Student: The target is a DUF342 domain-containing protein from Actinomycetes: MDDAEIREQLKELEAELARLRASAADIRREIGERWDAPTDAAEIAMVITNAEQQESLIETLEARRERLLQKLGSS

The starting design is an antibody Fv: VH: QVQLVQSGAEVKKPGASVKVSCKASGYIFTLNNIHWVRQAPGQGLEWMGEIRLLIDTTNYNEKFKSRVTMTRDTSTSTVYMELSSLRSEDTAVYYCARDDGLPAFDLWGQGTTVTVSS VL: DIQMTQSPSSLSASVGDRVTITCRASQGIFSELAWYQQKPGKAPKLLIYSASNLETGVPSRFSGSGSGTDFTFTISSLQPEDIATYYCQQGVLSPYTFGQGTKLEIK

Modelled complex:
Amino acid sequence: MDDAEIREQLKELEAELARLRASAADIRREIGERWDAPTDAAEIAMVITNAEQQESLIETLEARRERLLQKLGSS
Amino acid sequence: QVQLVQSGAEVKKPGASVKVSCKASGYIFTLNNIHWVRQAPGQGLEWMGEIRLLIDTTNYNEKFKSRVTMTRDTSTSTVYMELSSLRSEDTAVYYCARDDGLPAFDLWGQGTTVTVSS
Amino acid sequence: DIQMTQSPSSLSASVGDRVTITCRASQGIFSELAWYQQKPGKAPKLLIYSASNLETGVPSRFSGSGSGTDFTFTISSLQPEDIATYYCQQGVLSPYTFGQGTKLEIK
Repeated sequence: MDDAEIREQLKELEAELARLRASAADIRREIGERWDAPTDAAEIAMVITNAEQQESLIETLEARRERLLQKLGSS
Repeated sequence: QVQLVQSGAEVKKPGASVKVSCKASGYIFTLNNIHWVRQAPGQGLEWMGEIRLLIDTTNYNEKFKSRVTMTRDTSTSTVYMELSSLRSEDTAVYYCARDDGLPAFDLWGQGTTVTVSS
Repeated sequence: DIQMTQSPSSLSASVGDRVTITCRASQGIFSELAWYQQKPGKAPKLLIYSASNLETGVPSRFSGSGSGTDFTFTISSLQPEDIATYYCQQGVLSPYTFGQGTKLEIK
């Protein structure tokens, strides 16, 4: 895989990371509003589980980005 | 009230380690990640790493990765940052900061001064 | 790593002046740019997130704009309490990096 292909994959990956982080911030600000008011405990648990899944996906994509950057350094 | 409160100032010799605590209160501790940012005297801000509290994982700035460890204690709502093999250039104010998911750091601890001198 | 370059490094202005600080990223960061104010001996304070959103409790004389690589921070009418160092910070890719800072003084 040449450097041009690696840079294109990095661009797409970095865009995906940005979108995920923006979504994560929106969810966290929403949870903060609802946590201070009467809320269904099961609904809160689902939102926290979804946030955990998002964080795990972000970590996975960060690891893929790191691997692509290493390939660029060794090409 | 929503706050991050850090442990007090430290004076260390070269080669020692320092462990700084950051206690969170007034919000759901695990929901937001905690970052560590340092500032040497008269210098700018340098990101050291983060602990992702929901999944208990870390992401370190490569510059510090061999010397830094970040941990959590959920029972006390506290995170810790330990920096080993201290050098004089590690003299700085160390801040913990909460991100909002972006990271934009909307809440900061008061800072912990670490002085490394012989 | 994404380098963040602020301009100018220092600035002297009069009360009531319009102040503009710029921040340039070494690659595109969408709108994931924050601005902080830091006074001597204090932690940084978030003023603006996502390039243009004013943090709660921050006076409306502060504003931000831009996307991609070029960002602008503005104080519409400088007040004496605005003496501080200002930092931009990208929040899109670790290591999350700050600009070198802009020291703002009153003439």

How does it sit?

Tutor: It lies across a mostly helical surface. Numbering is sequential along each chain; binder residues carry VH or VL, and all others are the target's. VH R52 forms salt bridges with the acidic E55, E59 and E62, while VH L54 and VH I55 pack alongside. VH I28 meets W35, and VH L31 makes a backbone hydrogen bond to R28. CDR-H3 covers A25 and R29, and VL reaches E14, A18, R21 and R65. All structures and binding verdicts here come from computation, not experiment.

Student: VL F30, in CDR-L1, rests on A15 and A18. Should VL F30D be avoided?

Tutor: Yes, predicted binding drops sharply, and no reliable pose emerges. Those alanines probably suit a nonpolar cover, whereas aspartate brings a negative charge near E14. The starting design remains our reference, the best so far.

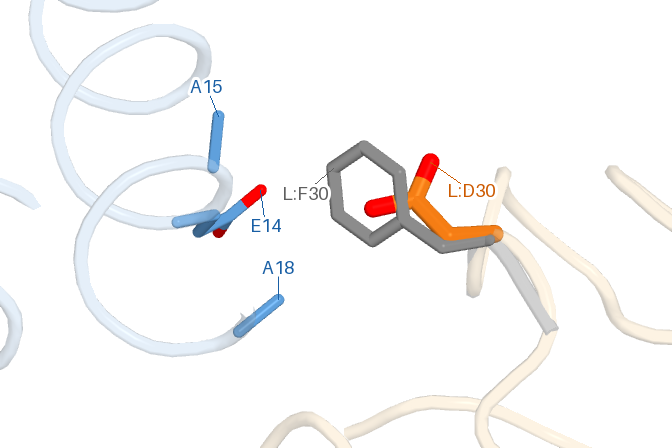
VL F30D is overlaid on the reference pose, with the old side chain gray, the new one orange and target E14, A15 and A18 blue. Dashes in these pictures mark polar contacts in a single prediction; the text follows the consensus of the predictions, so the two can differ.

Student: VL V92, in CDR-L3, also touches A18. Does the VL V92F variant hold on to the target more tightly?

Tutor: Seemingly yes, by prediction, and it becomes the reference. Phenylalanine keeps A18 and adds E14, so the larger ring likely covers helix surface that valine cannot reach.

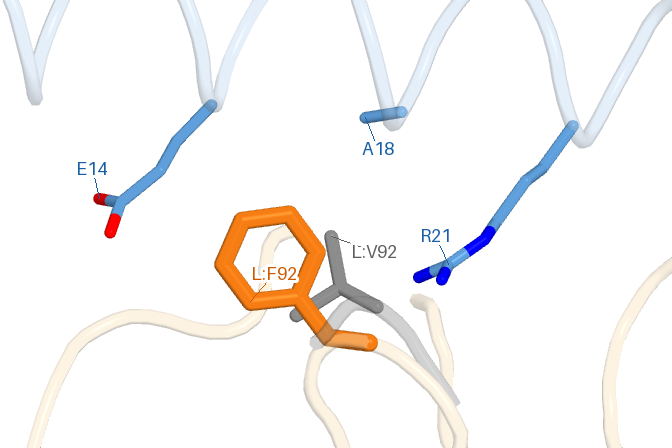
VL V92F is shown with target E14, A18 and R21.

Student: Consider VL G91D, next door, where glycine only grazes R21. Does it raise, lower, or preserve binding?

Tutor: It preserves modelled binding, and the reference stands. Aspartate finds no lasting partner, which may explain the lack of gain. Elsewhere, VH I55 picks up E52, while VL E32 comes near the like-charged E14.

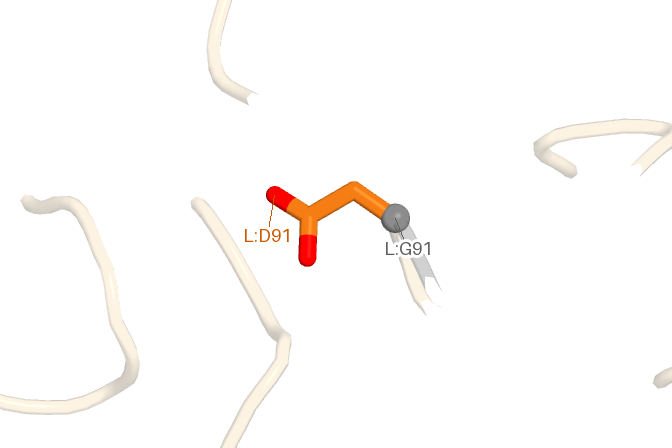
VL G91D is shown with the old binder laid onto the new pose.

Student: VH N32, in CDR-H1, hardly reaches R28. Does VH N32Y weaken or strengthen binding?

Tutor: It strengthens predicted binding and is carried forward. Tyrosine lies against R28 and hydrogen-bonds to its backbone. Having both a ring and a hydroxyl plausibly outweighs the packing that VH R52 loses at E59.

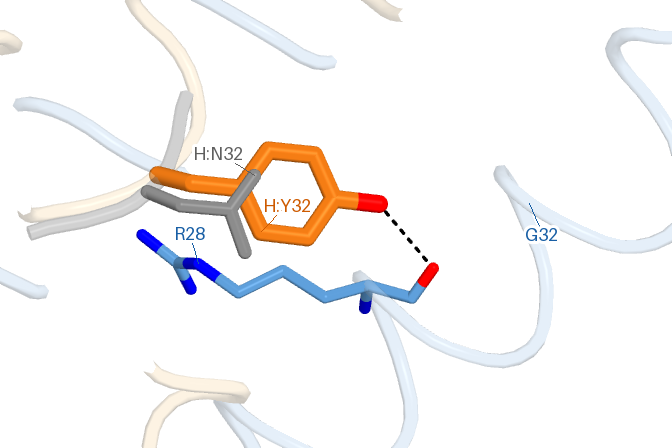
VH N32Y is shown with target R28 and G32.

Student: VH L102, in CDR-H3, sits on A25, and VL Q27, in CDR-L1, brushes R65. VL F92 touches E14 and makes a backbone hydrogen bond to R21. Should VH L102Y + VL Q27K + VL F92R be avoided?

Tutor: Yes, computed binding falls steeply, with no dependable pose. Extra positive charge near R21 and R65 could be repelled, or tyrosine could crowd A25, but the effects cannot be separated.

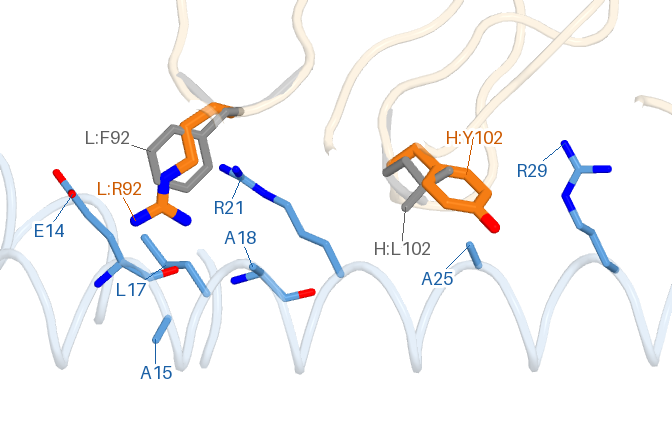
VL F92R and VH L102Y are overlaid on the reference pose near target E14, A18, R21 and A25.

Student: VH Y32 holds R28, VH L54 in CDR-H2 contacts A51 and E52, and VL Y96 in CDR-L3 skims R21 and E62. Does VH Y32N + VH L54I + VL Y96M hold on more tightly?

Tutor: Seemingly not; its predicted grip stays similar, so the reference is unchanged. Asparagine nearly lets go of R28, methionine has no stable contact, and VH I28 leaves W35. Isoleucine, though, spans I48, A51, E52 and E55. Gains and losses may cancel.

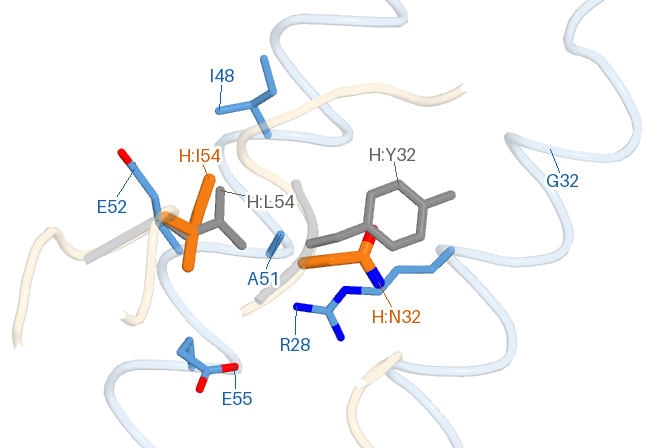
VH L54I and VH Y32N are shown with target R28, I48, A51, E52 and E55.

Student: Consider VH I28L + VH Y32L + VH I55R. The first two positions, in CDR-H1, contact W35 and R28 respectively; the third, in CDR-H2, lies on E55, S56 and E59. Is binding raised, lowered, or preserved?

Tutor: Greatly lowered, in the prediction, and the complex has no convincing arrangement. Leucine cannot make tyrosine's hydrogen bond, and arginine may fit poorly despite its acidic neighbours. No single change can be blamed.

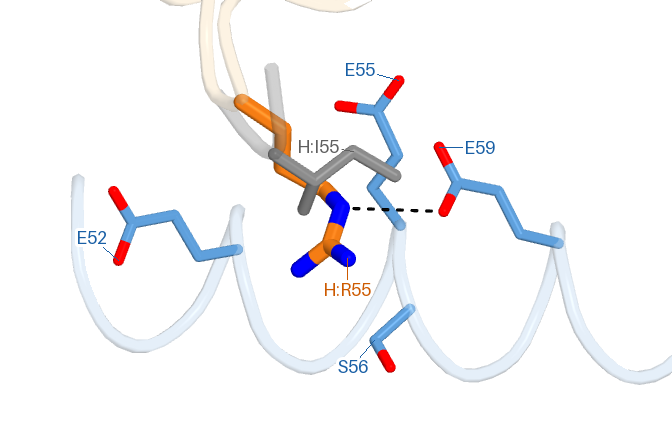
VH I55R is shown with target E52, E55, S56 and E59.

Student: VL F30 now covers E14, A15 and A18. Does VL F30W weaken or strengthen binding?

Tutor: It strengthens computed binding, giving a new reference. Tryptophan keeps only A15, VL F92 gains a backbone hydrogen bond to R65, and VH D100 stops packing against R29. The ring's own contacts don't explain the gain; it may shift how VL sits.

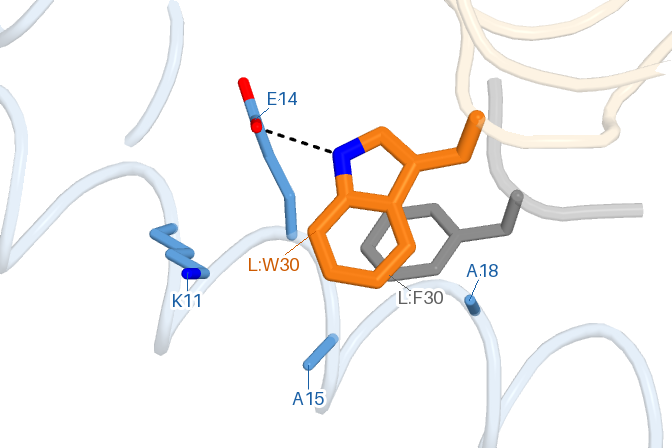
VL F30W is shown with target K11, E14, A15 and A18.

Student: VH I28 leans on W35, in a target loop. Should VH I28L alone be avoided?

Tutor: Not necessarily; it's predicted to be neutral, and the reference stays. Leucine also meets W35, so either of these similarly sized nonpolar side chains seems adequate.

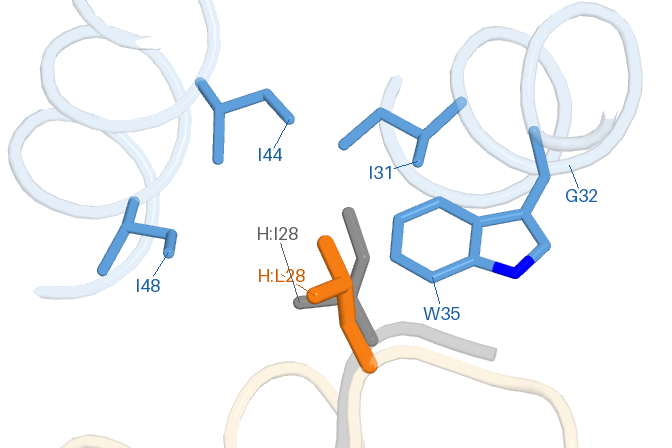
VH I28L is shown with target I31, W35 and I48.

Student: VH G101, in CDR-H3, has only glancing contact with R21 and R28. Does the VH G101W variant hold on more tightly?

Tutor: Seemingly not; its modelled grip loosens drastically, leaving no trustworthy pose. There may be no room for tryptophan, or the loop may need a backbone shape that glycine adopts easily.

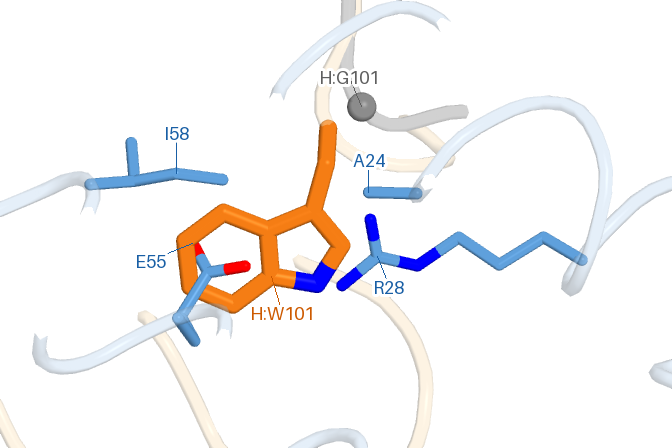
VH G101W is overlaid on the reference pose near target A24, R28, E55 and I58.

Student: VH L31, in CDR-H1, touches I31 and R28 besides making its backbone bond. VH R98, in CDR-H3, has no regular target partner, and VL E32, in CDR-L1, forms a salt bridge with R21. Does VH L31E + VH R98N + VL E32W raise, lower, or preserve binding?

Tutor: It lowers predicted binding severely, and the pose is uncertain. Removing the salt bridge, placing charge against I31 or disturbing the support of CDR-H3 could each contribute.

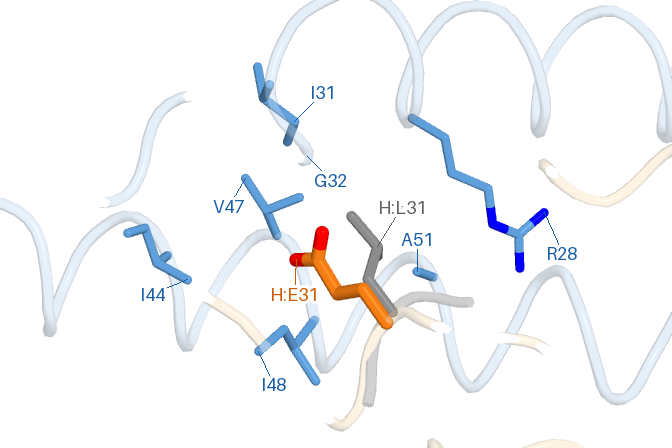
VH L31E is overlaid on the reference pose near target R28, I31, V47 and I48.

Student: VH L54 nestles against A51, E52 and E55. Does VH L54F weaken or strengthen binding?

Tutor: It weakens computed binding greatly. Phenylalanine keeps those partners and adds R28, so the contacts alone don't explain it. Since isoleucine is tolerated within a combined change, this spot may fit a branched aliphatic side chain better than a broad ring.

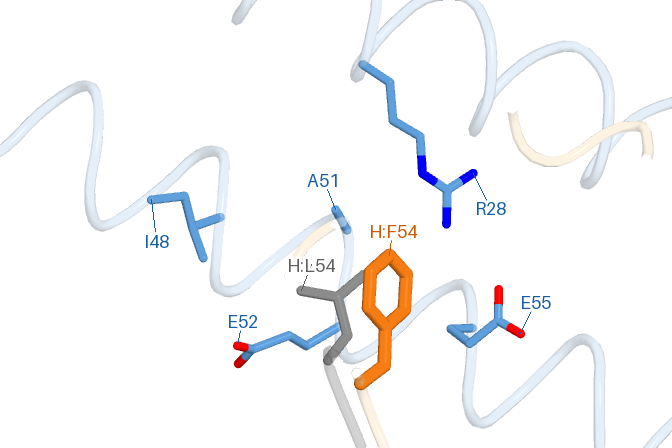
VH L54F is shown with target R28, A51, E52 and E55.

Student: VH T30, in CDR-H1, just reaches I48. VH I55 lies on E55, S56 and E59, while VL F92 touches E14 and makes backbone bonds to R21 and R65. Should VH T30Y + VH I55N + VL F92E be avoided?

Tutor: Yes, expected binding drops a long way, without a credible pose. Replacing nonpolar packing residues with polar ones may be costly, especially with glutamate near E14, though the added tyrosine could matter too.

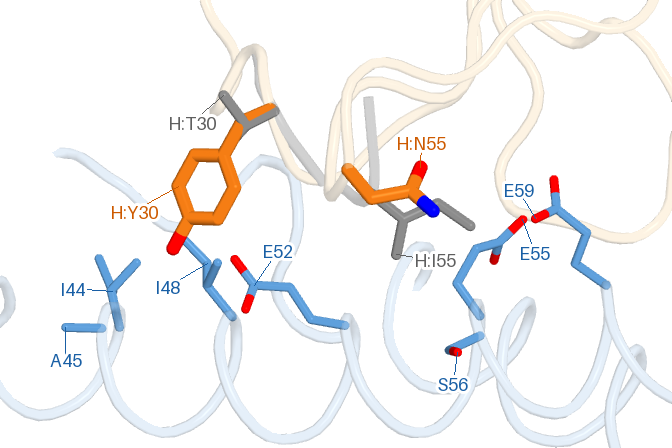
VH I55N and VH T30Y are overlaid on the reference pose near target I48, E55, S56 and E59.

Student: VH T57, in CDR-H2, touches and hydrogen-bonds to E59. Does the VH T57R variant hold on more tightly?

Tutor: Seemingly not; its computed grip is similar, and the reference stands. Arginine forms a salt bridge with E59, but VH R52 loses its own bridge there and its packing against E55. This looks like an exchange of partners.

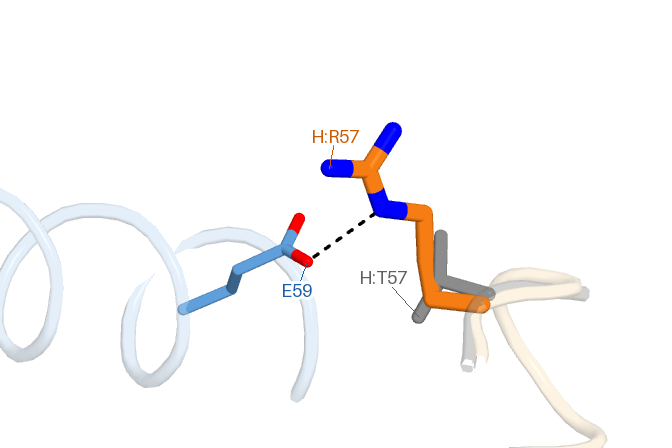
VH T57R is shown with target E59.

Student: Consider VH I28L + VH T57R + VL Y96W. The isoleucine meets W35, the threonine bonds to E59, and the tyrosine skims R21 and E62. Is binding raised, lowered, or preserved?

Tutor: Raised, by prediction, and all three changes enter the reference. Leucine reaches I48 as well as W35, and arginine again takes over the E59 bridge. Tryptophan has no persistent target contact, yet VH L102 and VH P103 settle onto R21, and VL W30 trades A15 for L10. Both VH changes are neutral alone, so tryptophan may act indirectly by reshaping nearby loops, or the combination may be needed.

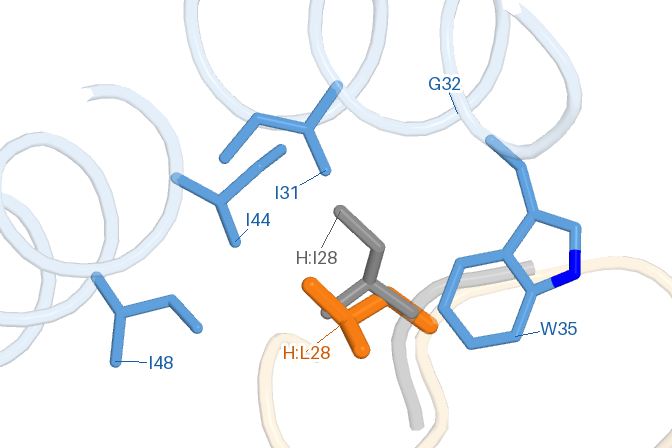
VH I28L is shown with target W35, I44 and I48.

Student: VL F92 now rests on R65 and L69, keeping its backbone bond to R65. Does VL F92L weaken or strengthen binding?

Tutor: It weakens modelled binding sharply. Leucine merely brushes R21 and R65, CDR-H3 loses its packing against R21, and VL W30 leaves L10. The aromatic ring probably braces this region in a way smaller nonpolar side chains cannot.

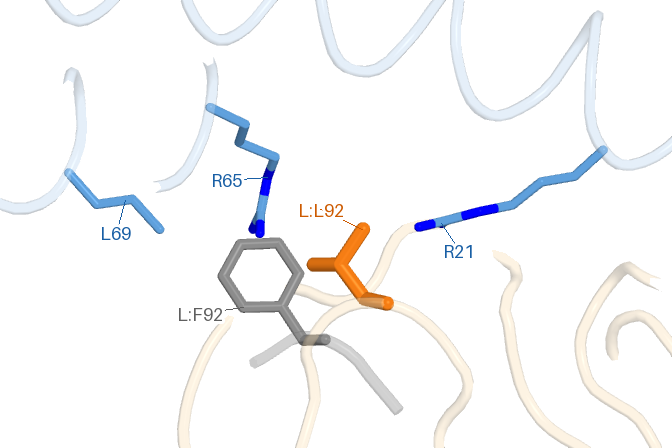
VL F92L is shown with target R21, R65 and L69.

Student: VH L31 now contributes just its backbone bond to R28. Should VH L31Y be avoided?

Tutor: Yes, predicted binding drops. Tyrosine keeps the bond and packs against R28, I31, V47, I48 and A51, so the contacts don't account for the loss. Crowding, or burying a hydroxyl among nonpolar residues, is a possible cost.

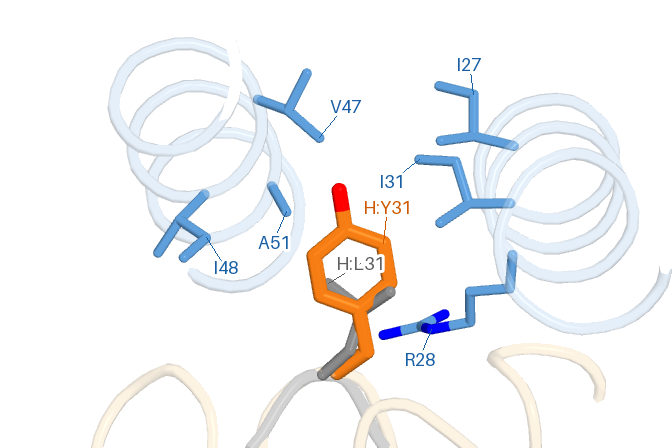
VH L31Y is shown with target R28, I31, V47, I48 and A51.

Student: VH Y32 still lies against R28 and bonds to its backbone. Does the VH Y32E variant hold on more tightly?

Tutor: Seemingly not; its computed grip loosens. Glutamate makes no lasting contact despite the nearby arginine, and VH L102 slips off R21 and A25. Tyrosine's shape and reach apparently matter more here than an opposite charge.

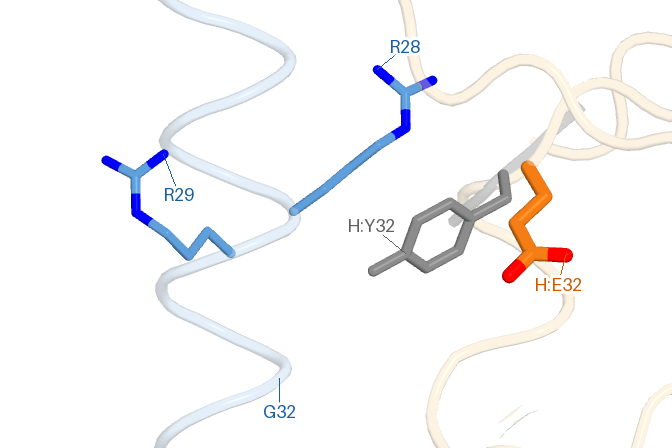
VH Y32E is shown with target R28, R29 and G32.

Student: Which design comes out best overall?

Tutor: The one carrying VH I28L + VH N32Y + VH T57R + VL F30W + VL V92F + VL Y96W. Its interface is confidently modelled, and its predicted binding is far better than the starting design's.

Its sequence is: VH: QVQLVQSGAEVKKPGASVKVSCKASGYLFTLYNIHWVRQAPGQGLEWMGEIRLLIDRTNYNEKFKSRVTMTRDTSTSTVYMELSSLRSEDTAVYYCARDDGLPAFDLWGQGTTVTVSS VL: DIQMTQSPSSLSASVGDRVTITCRASQGIWSELAWYQQKPGKAPKLLIYSASNLETGVPSRFSGSGSGTDFTFTISSLQPEDIATYYCQQGFLSPWTFGQGTKLEIK

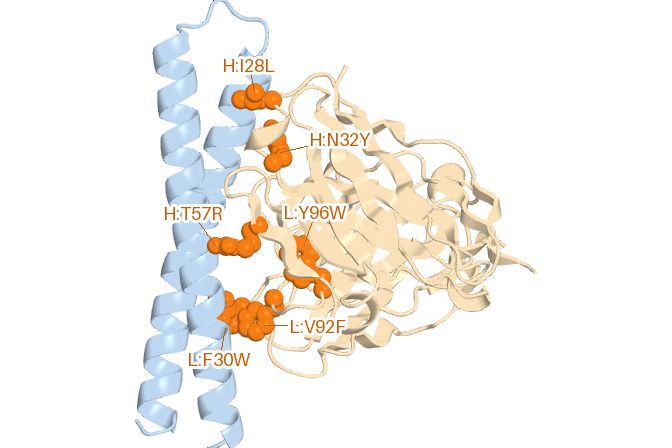
The whole final complex is shown with the target pale blue, the binder pale orange and side chains that differ from the start as orange spheres.

Student: So what does this target want from a binder?

Tutor: The predictions favor aromatic rings at particular sites: VL W30 across L10, L13, E14, L17 and R65; VL F92 against R65 and L69; and VH Y32 at R28. They favor branched nonpolar side chains at VH 28, by W35, and at VH 31 and VH 54. The best design also retains VH I55 and VH L102 for packing, and matches charges, with VH R52 and VH R57 facing E55, E59 and E62, and VL E32 facing R21 and R65. A second arginine there brings no gain alone, and VL W96 is supported only in combination.

The predictions argue against acids at VL 30 or VH 32, leucine at VL 92, and bulky rings at VH 31, VH 54 or VH 101, where glycine is best kept. Even on this highly charged target, local fit appears to count for more than simply adding contacts or opposite charges.